The binder covers a patch of β-strands on its target, a DUF1833 domain-containing protein from Pseudomonadota, along with the loops and short helical stretches around them. The middle of this surface is largely hydrophobic, and its rim is more polar. Every structure and binding effect described here is a computed prediction, not a measurement.

The target's sequence: MSQSIQYQVEDGIASLLTGISGLNVYTTNRIGKRLFPYVTIQASISSQVLGNYSGVYDLSIEVNYSNTAVKISQEAFDQEYCEIFEAFYSESPTLASKIDAQISPPAVIYMAQITGQNPTIRTPARAWQRGLTIRVMASPVQSPEAAAHVAALQFNDHRNSQYIGAI

The starting design, a 70-residue minibinder: MTLEELRKEVKELKKKGIKSEKDKDKLIKIFYEARKIKRENPNKSEYDKELQDIFDGVMYLSKEIEENDN

Computed backbone of the complex, before any changes:
């Protein structure tokens, strides 16, 4: 069964955190009671890149780290958060390439970068929280040729039609 | 087209802006040329940064088109 690009990206990003011992990682498909320390990873599709029928999506991924505030100072929590942030920091290979290596062809990650970080907060439930946002450009398994077909039609229509040139 | 040429074309479009259907067609062409290079070179890390810069520019310009159409 093919996964949606949202779930594939969530799983790919989650895979980058497997080296952090004792961290519980939750995605849309990894349900259950959240146990400290944990990260939640949630992707949402904001738009299609290059218009309709491209098959290429602009995704926003929220990565939120939480731990108890009862026994852990903010400074200690922020040091733990740095390990999570560093799992996503990469110049060579790029973050896009690191995620791409964790997902199955023909799904492809074209671009990924951290676009923001939130300050640490203390929740009413006596927990620390801090998160970051990753922007991802990706194409899913299930529409690899749709974008090429639409692009070819657009080029042919513009070349063979005088309507665009007459306007 | 080379990666360097594609990067320059994206940079020029970002500076000029997308003003015509020809600019949109050029952006689409840039994407498919870059995608072809990525697909043909799956294990070449030397292209990694250049490709990401190109795709970042494509995403930026695609968003500009979407905003102007709305």
């Amino acid at each position: 069964m093919s996964q949606s690009i949202q779930y594939q990206v969530e799983d790919g990003i989650a895979s980058l955190l497997t080296g952090i011992s004792g961290l519980n990682v939750y995605t849309t498909n990894r349900i259950g009671k959240r146990l400290f320390p944990y990260v939640t990873i949630q992707a949402s599709i904001s738009s299609q890149v290059l218009g309709n029928y491209s098959g290429v999506y602009d995704l926003s991924i929220e990565v939120n780290y939480s731990n108890t505030a009862v026994k852990i100072s903010q400074e200690a929590f922020d040091q733990e958060y740095c390990e999570i942030f560093e799992a996503f920091y990469s110049e060579s290979p790029t973050l896009a390439s690191k995620i791409d290596a964790q997902i199955s062809p023909p799904a492809v990650i074209y671009m990924a970068q951290i676009t923001g970080q939130n300050p640490t907060i203390r929740t009413p439930a006596r927990a620390w929280q801090r998160g970051l946002t990753i922007r991802v450009m990706a194409s899913p398994v299930q529409s690899p040729e749709a974008a090429a077909h639409v692009a070819a039609l657009q080029f042919n229509d513009h070349r063979n039609s005088q309507y665009i040139g007459a306007i | 087209m080379t990666l360097e040429e594609l990067r320059k074309e994206v940079k020029e479009l970002k500076k000029k802006g997308i003003k015509s259907e020809k600019d949109k067609d050029k952006l689409i062409k840039i994407f498919y040329e870059a995608r072809k290079i990525k697909r043909e070179n799956p294990n070449k890390s030397e292209y990694d940064k250049e490709l990401q810069d190109i795709f970042d520019g494509v995403m930026y310009l695609s968003k500009e088109i979407e905003e102007n159409d709305n």

The binder lays its second and third helices across this patch. Each variant is made from, and compared with, the parent, meaning the best design so far.

The binder's Gln52 rests against the target's Thr94, and its Phe55 against Tyr110 and Met137. Would you estimate that replacing Gln52 with Asn and Phe55 with Leu strengthens, weakens or preserves binding? It weakens it greatly, by this estimate. No reliable bound arrangement emerges. Both new side chains are smaller and may leave gaps, but their effects cannot be separated. The starting design remains the parent.

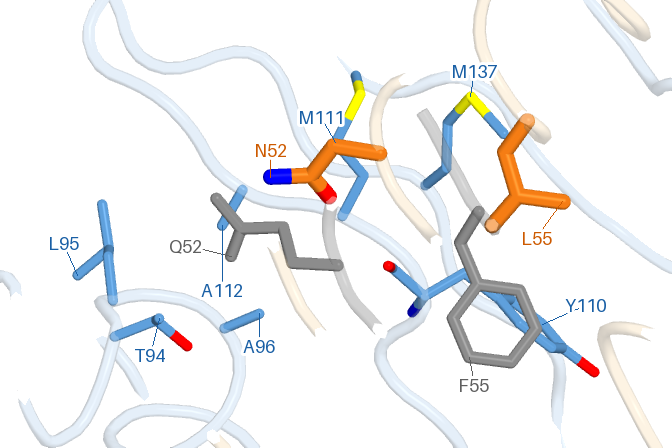
Gln52 to Asn and Phe55 to Leu near the target's Thr94, Tyr110 and Met137, with old side chains gray, new ones orange and target residues blue. Dashes in these pictures mark polar contacts in a single prediction; the text follows the consensus of the predictions, so the two can differ.

Further along the third helix, Lys63 grazes the target's Arg135, and Glu66 grazes its Ser47. Are Lys63 to Asp and Glu66 to Lys likely to make the binder stickier? Yes, likely stickier, and this variant becomes the parent. Asp63 forms a salt bridge with Arg135, though it also sits near the like charge of the target's Asp58. Lys66 pairs with that aspartate and hydrogen-bonds to Ser47. The two reversals probably match the target's charges better, outweighing the packing lost between the binder's Ser62 and the target's Leu50.

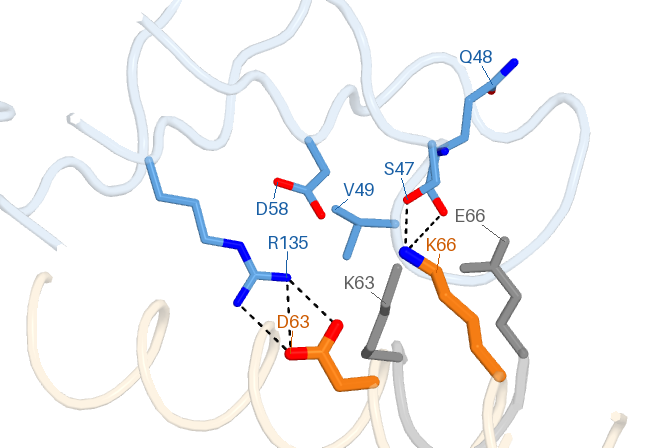
Lys63 to Asp and Glu66 to Lys beside the target's Ser47, Asp58 and Arg135.

The binder's Asp48 hydrogen-bonds to the target's Ser97 and to both the backbone and side chain of Thr94. Is Asp48 to Thr, combined with Ser in place of the salt-bridging Lys66, an improvement or a regression? A large predicted regression. Thr48 only leans on Thr94, Ser66 finds no lasting partner, and the binder shifts. Losing polar anchors at both ends of the helix is a plausible cause.

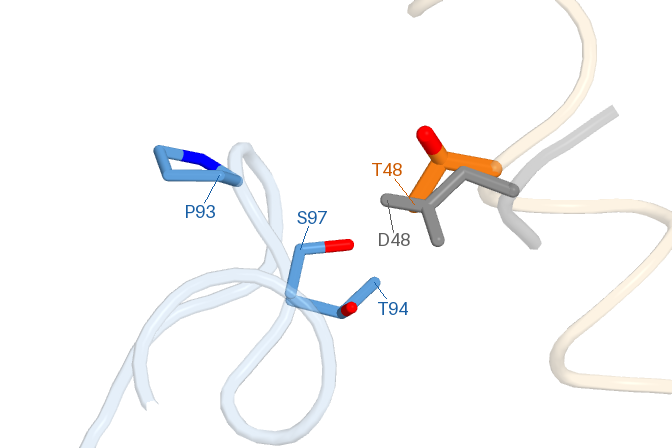
Asp48 to Thr with the target's Pro93, Thr94 and Ser97.

The binder's Met59 lies among the target's Val49, Asp58, Met111, Arg135 and Met137. What does Met59 to Leu do to binding when Lys66, partner to Ser47 and Asp58, also becomes Val? It weakens it sharply, by this estimate. Leu59 no longer reaches Met111, Val66 makes no steady contact, and the binder moves. The shorter reach and the missing charge could both contribute.

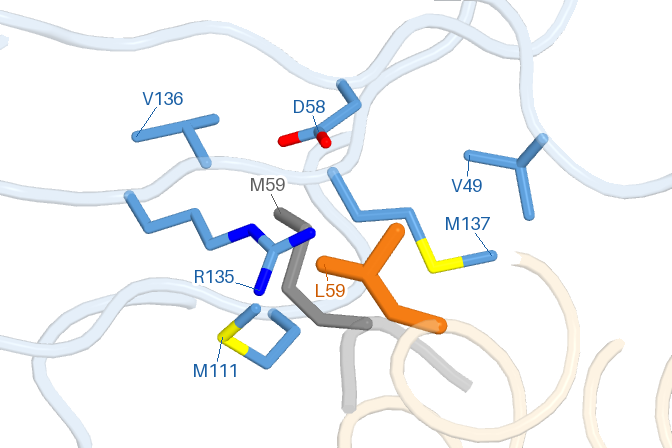
Met59 to Leu among the target's Val49, Asp58, Met111, Arg135 and Met137.

The binder's Asp56 only brushes the target's Met111 and Gln113. Is Asp56 to Phe likely to make it stickier? No, likely unchanged, so the parent stays. The ring packs against both residues, and the binder's Tyr32 gains a contact with the target's Val150. These extra contacts do not explain the flat result.

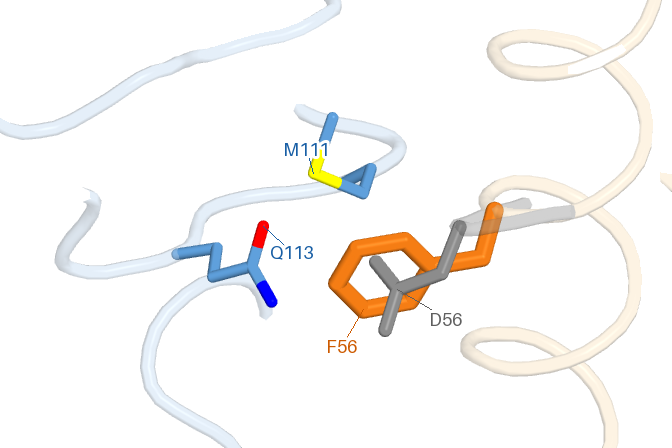
Asp56 to Phe next to the target's Met111 and Gln113.

The binder's Gln52 lies against the target's Thr94, and its Asp63 pairs with Arg135. Is a variant with Gln52 to Met and Asp63 to Ser an improvement or a regression? A regression, as modelled. Met52 adds packing on Met111, but Ser63 offers Arg135 only a hydrogen bond, and in the shifted complex Lys66 loses its salt bridge too. The lost charge pairs may outweigh the added packing.

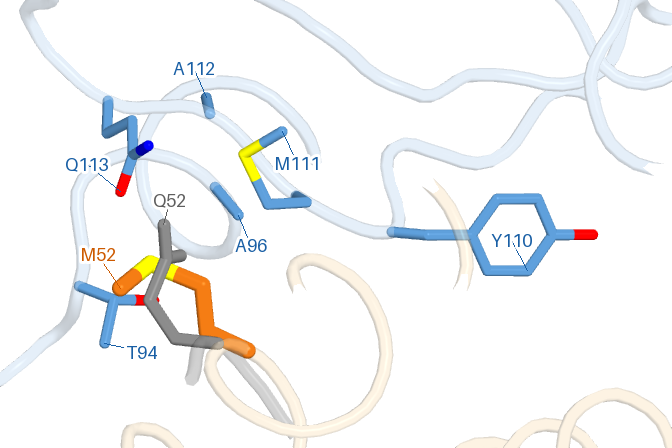
Gln52 to Met near the target's Thr94, Ala96 and Met111.

The binder's Phe31 touches the target's Leu50, Val56, Tyr110 and Met137, sharing the last two with Phe55. Do Phe31 to Trp and Phe55 to Tyr strengthen, weaken or preserve binding? They weaken it severely, by this estimate, and the model cannot place the binder with confidence. This hydrophobic center may have no room for a larger ring, an added hydroxyl, or both.

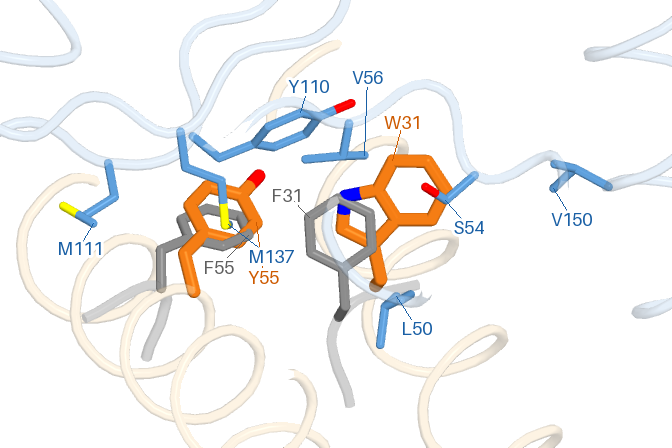
Phe31 to Trp and Phe55 to Tyr by the target's Leu50, Val56, Tyr110 and Met137.

The binder's Lys66 still engages the target's Ser47 and Asp58. Is Lys66 to Leu, on its own, likely to make it stickier? No, likely less sticky. Leu66 scarcely meets Ser47, and the binder shifts, its Ile28 leaving the target's Leu50 while its Lys38 gains a hydrogen bond to the Ile109 backbone. This single replacement suggests that lysine's long, charged side chain matters here, which may partly explain the earlier serine and valine variants.

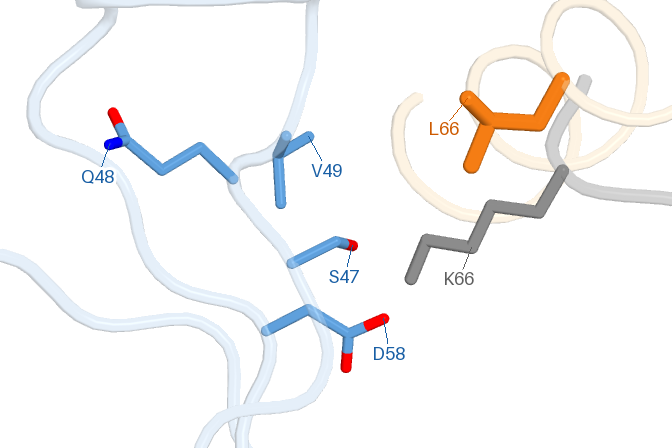
Lys66 to Leu beside the target's Ser47, Gln48, Val49 and Asp58.

Asn43, in a binder loop, has no lasting contact with the target. Is Asn43 to Gln an improvement or a regression? Neither; it is predicted to perform on par, and the parent is kept. Gln43 also stays clear of the target, which probably explains the indifference, although the binder's Ile28 loses touch with Leu50.

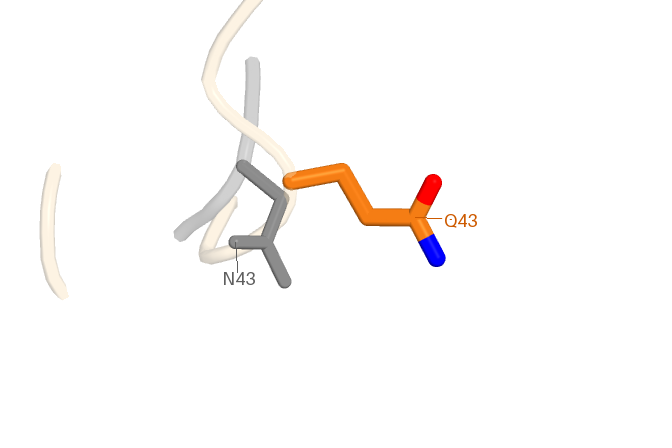
Asn43 to Gln, with no target residue close enough to be drawn.

The binder's Tyr32 has no steady partner in this parent, while Phe55 sits on the target's Tyr110 and Met137. How would you expect Tyr32 to Gln with Phe55 to Leu to affect binding? They weaken it greatly, by this estimate, leaving no dependable complex. Both variants containing Leu55 behave this way, which points to the lost ring, though neither tests that replacement alone.

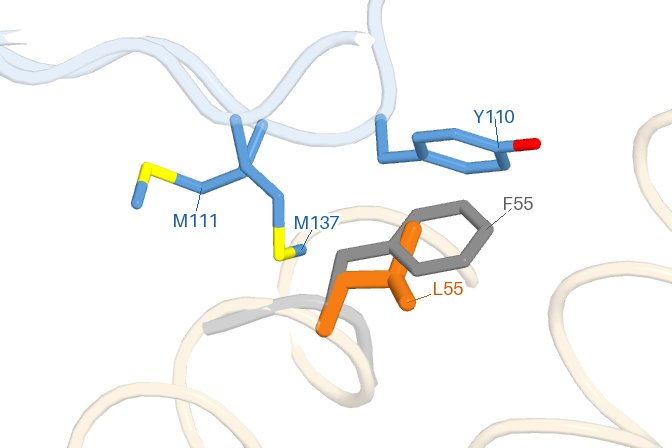
Phe55 to Leu near the target's Tyr110, Met111 and Met137.

The binder's Phe31 fills the hydrophobic center, and its Asp48 holds the target's Thr94 and Ser97. Are Phe31 to Leu and Asp48 to Glu likely to make it stickier? No, likely much less sticky. Glu48 keeps the hydrogen bonds and adds contact with Pro93, but Leu31 loses Leu50 and Met137. The binder shifts, and its Val58 also leaves Leu50. Thinner central packing seems the likelier cause, though the longer acid may contribute.

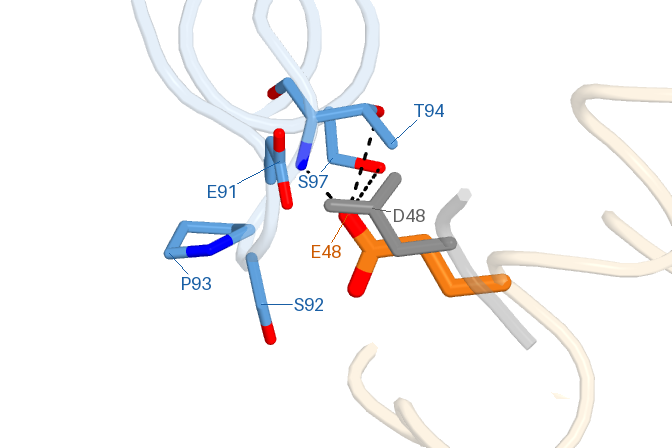
Asp48 to Glu with the target's Pro93, Thr94 and Ser97.

The binder's Arg35 packs against and hydrogen-bonds to the target's Tyr110, while its Asp56 skims Met111 and Gln113. Is Arg35 to Asp with Asp56 to Glu an improvement or a regression? A predicted improvement, and the new parent. Asp35 keeps both kinds of contact with Tyr110, and Glu56 packs on Met111. The binder settles differently, perhaps into a closer fit, but the contacts do not reveal which replacement helps.

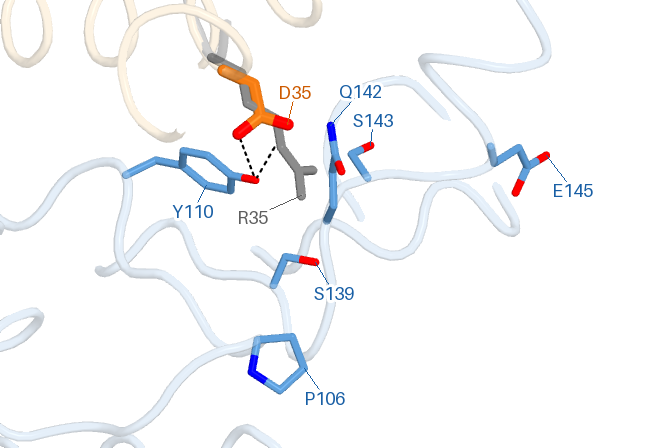
Arg35 to Asp near the target's Tyr110, Ser139, Gln142 and Glu145.

In this parent, the binder's Gln52 touches the target's Thr94 and Met111 and hydrogen-bonds to the Ala112 backbone. Does Gln52 to Glu strengthen, weaken or preserve binding? It preserves it, by this estimate, and is not carried forward. Glu52 retains those contacts and adds a hydrogen bond to Thr94, while the binder's Glu56 gains one to Gln113. Such bonds may only repay the cost of drawing charged groups out of water.

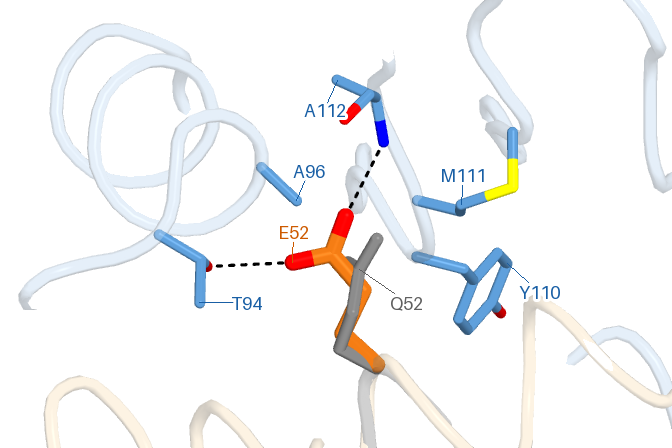
Gln52 to Glu beside the target's Thr94, Met111 and Ala112.

The binder's Arg39 hydrogen-bonds to the target's Tyr110 and the backbones of Pro106 and Val141, and packs on Val108 and Gln142. Is Arg39 to Phe, together with Gln for the Asp48 that holds Thr94 and Ser97, likely to make it stickier? No, likely unchanged, and the parent stands. Phe39 lies against Gln142 and Pro144, while Gln48 keeps bonds to Ser97 and the Thr94 backbone and touches Pro93. New packing may offset the lost polar contacts, which include the Lys66 salt bridge.

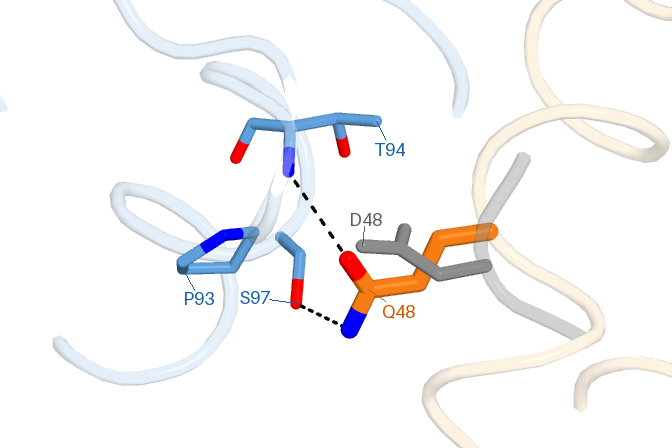
Asp48 to Gln with the target's Pro93, Thr94 and Ser97.

The binder's Tyr32 now rests on the target's Ala147, and its Glu56 on Met111. Are Tyr32 to Trp and Glu56 to Tyr an improvement or a regression? Neither; the model puts them on par, so they are set aside. Each new ring touches the same partner as before, and Gln52 loses contact with Met111. The extra bulk apparently finds nothing more to grip.

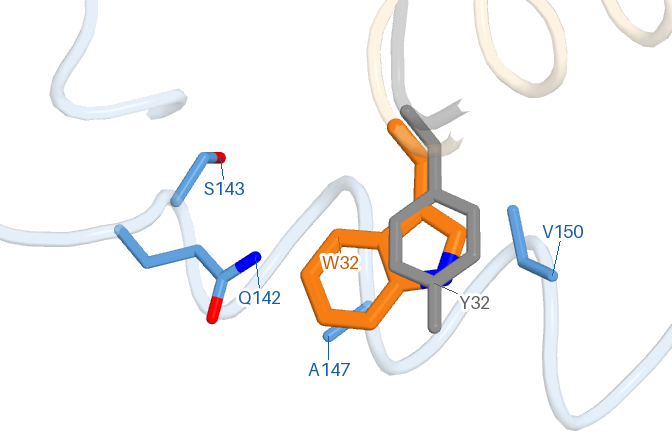
Tyr32 to Trp near the target's Gln142, Ser143, Ala147 and Val150.

The binder's Gln52 still spans the target's Thr94, Met111 and Ala112 backbone. What is your best estimate of the effect of Gln52 to Tyr? It strengthens binding, by this estimate, and is kept. Tyr52 holds those contacts, adds packing on Ala96 and hydrogen-bonds to Gln113. The binder's Arg39 also gains a bond to the Gln142 backbone, while Glu56 lets go of Met111. A broad ring with a polar tip seems to suit this partly polar site.

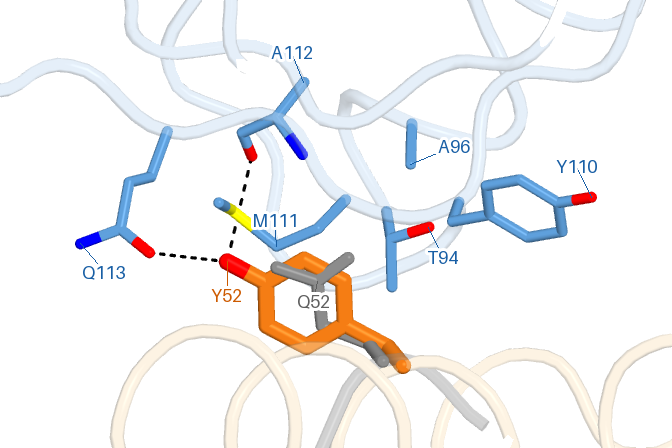
Gln52 to Tyr among the target's Thr94, Ala96, Met111, Ala112 and Gln113.

This last variant is the best overall, with a confidently modelled interface and predicted binding far better than the start's. It carries Arg35 to Asp, Gln52 to Tyr, Asp56 to Glu, Lys63 to Asp and Glu66 to Lys.

Its sequence: MTLEELRKEVKELKKKGIKSEKDKDKLIKIFYEADKIKRENPNKSEYDKELYDIFEGVMYLSDEIKENDN

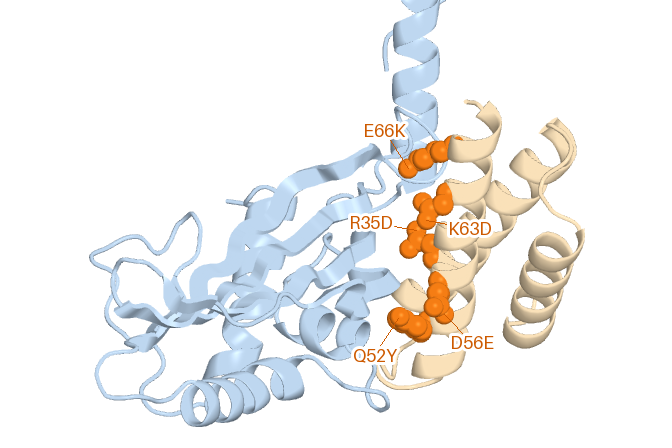
The final complex, with the target pale blue, the binder pale orange and the side chains that differ from the start as orange spheres.

For this target, the predictions favor a hydrophobic center of binder Phe31, Phe55 and Met59 over the target's Leu50, Val56, Tyr110, Met111 and Met137. Every variant that alters these three fares far worse, although each also carries a second replacement. Beside them, tyrosine is favored at binder position 52, where it both packs and hydrogen-bonds.

At the rim, the predictions favor matched polar groups: a hydrogen-bonding residue at binder position 48 for the target's Thr94 and Ser97, Lys38 opposite Asp100, and Asp63 opposite Arg135. They also favor Lys66, which in the final design bonds to the target's Ser47 and Gln48 backbone rather than to Asp58. Asp35 and Glu56 are supported only as a pair, and larger rings at binder positions 32 and 56 bring no predicted gain. What the predictions discourage is resizing the central side chains, or trading the charges at 63 and 66 for short or hydrophobic residues.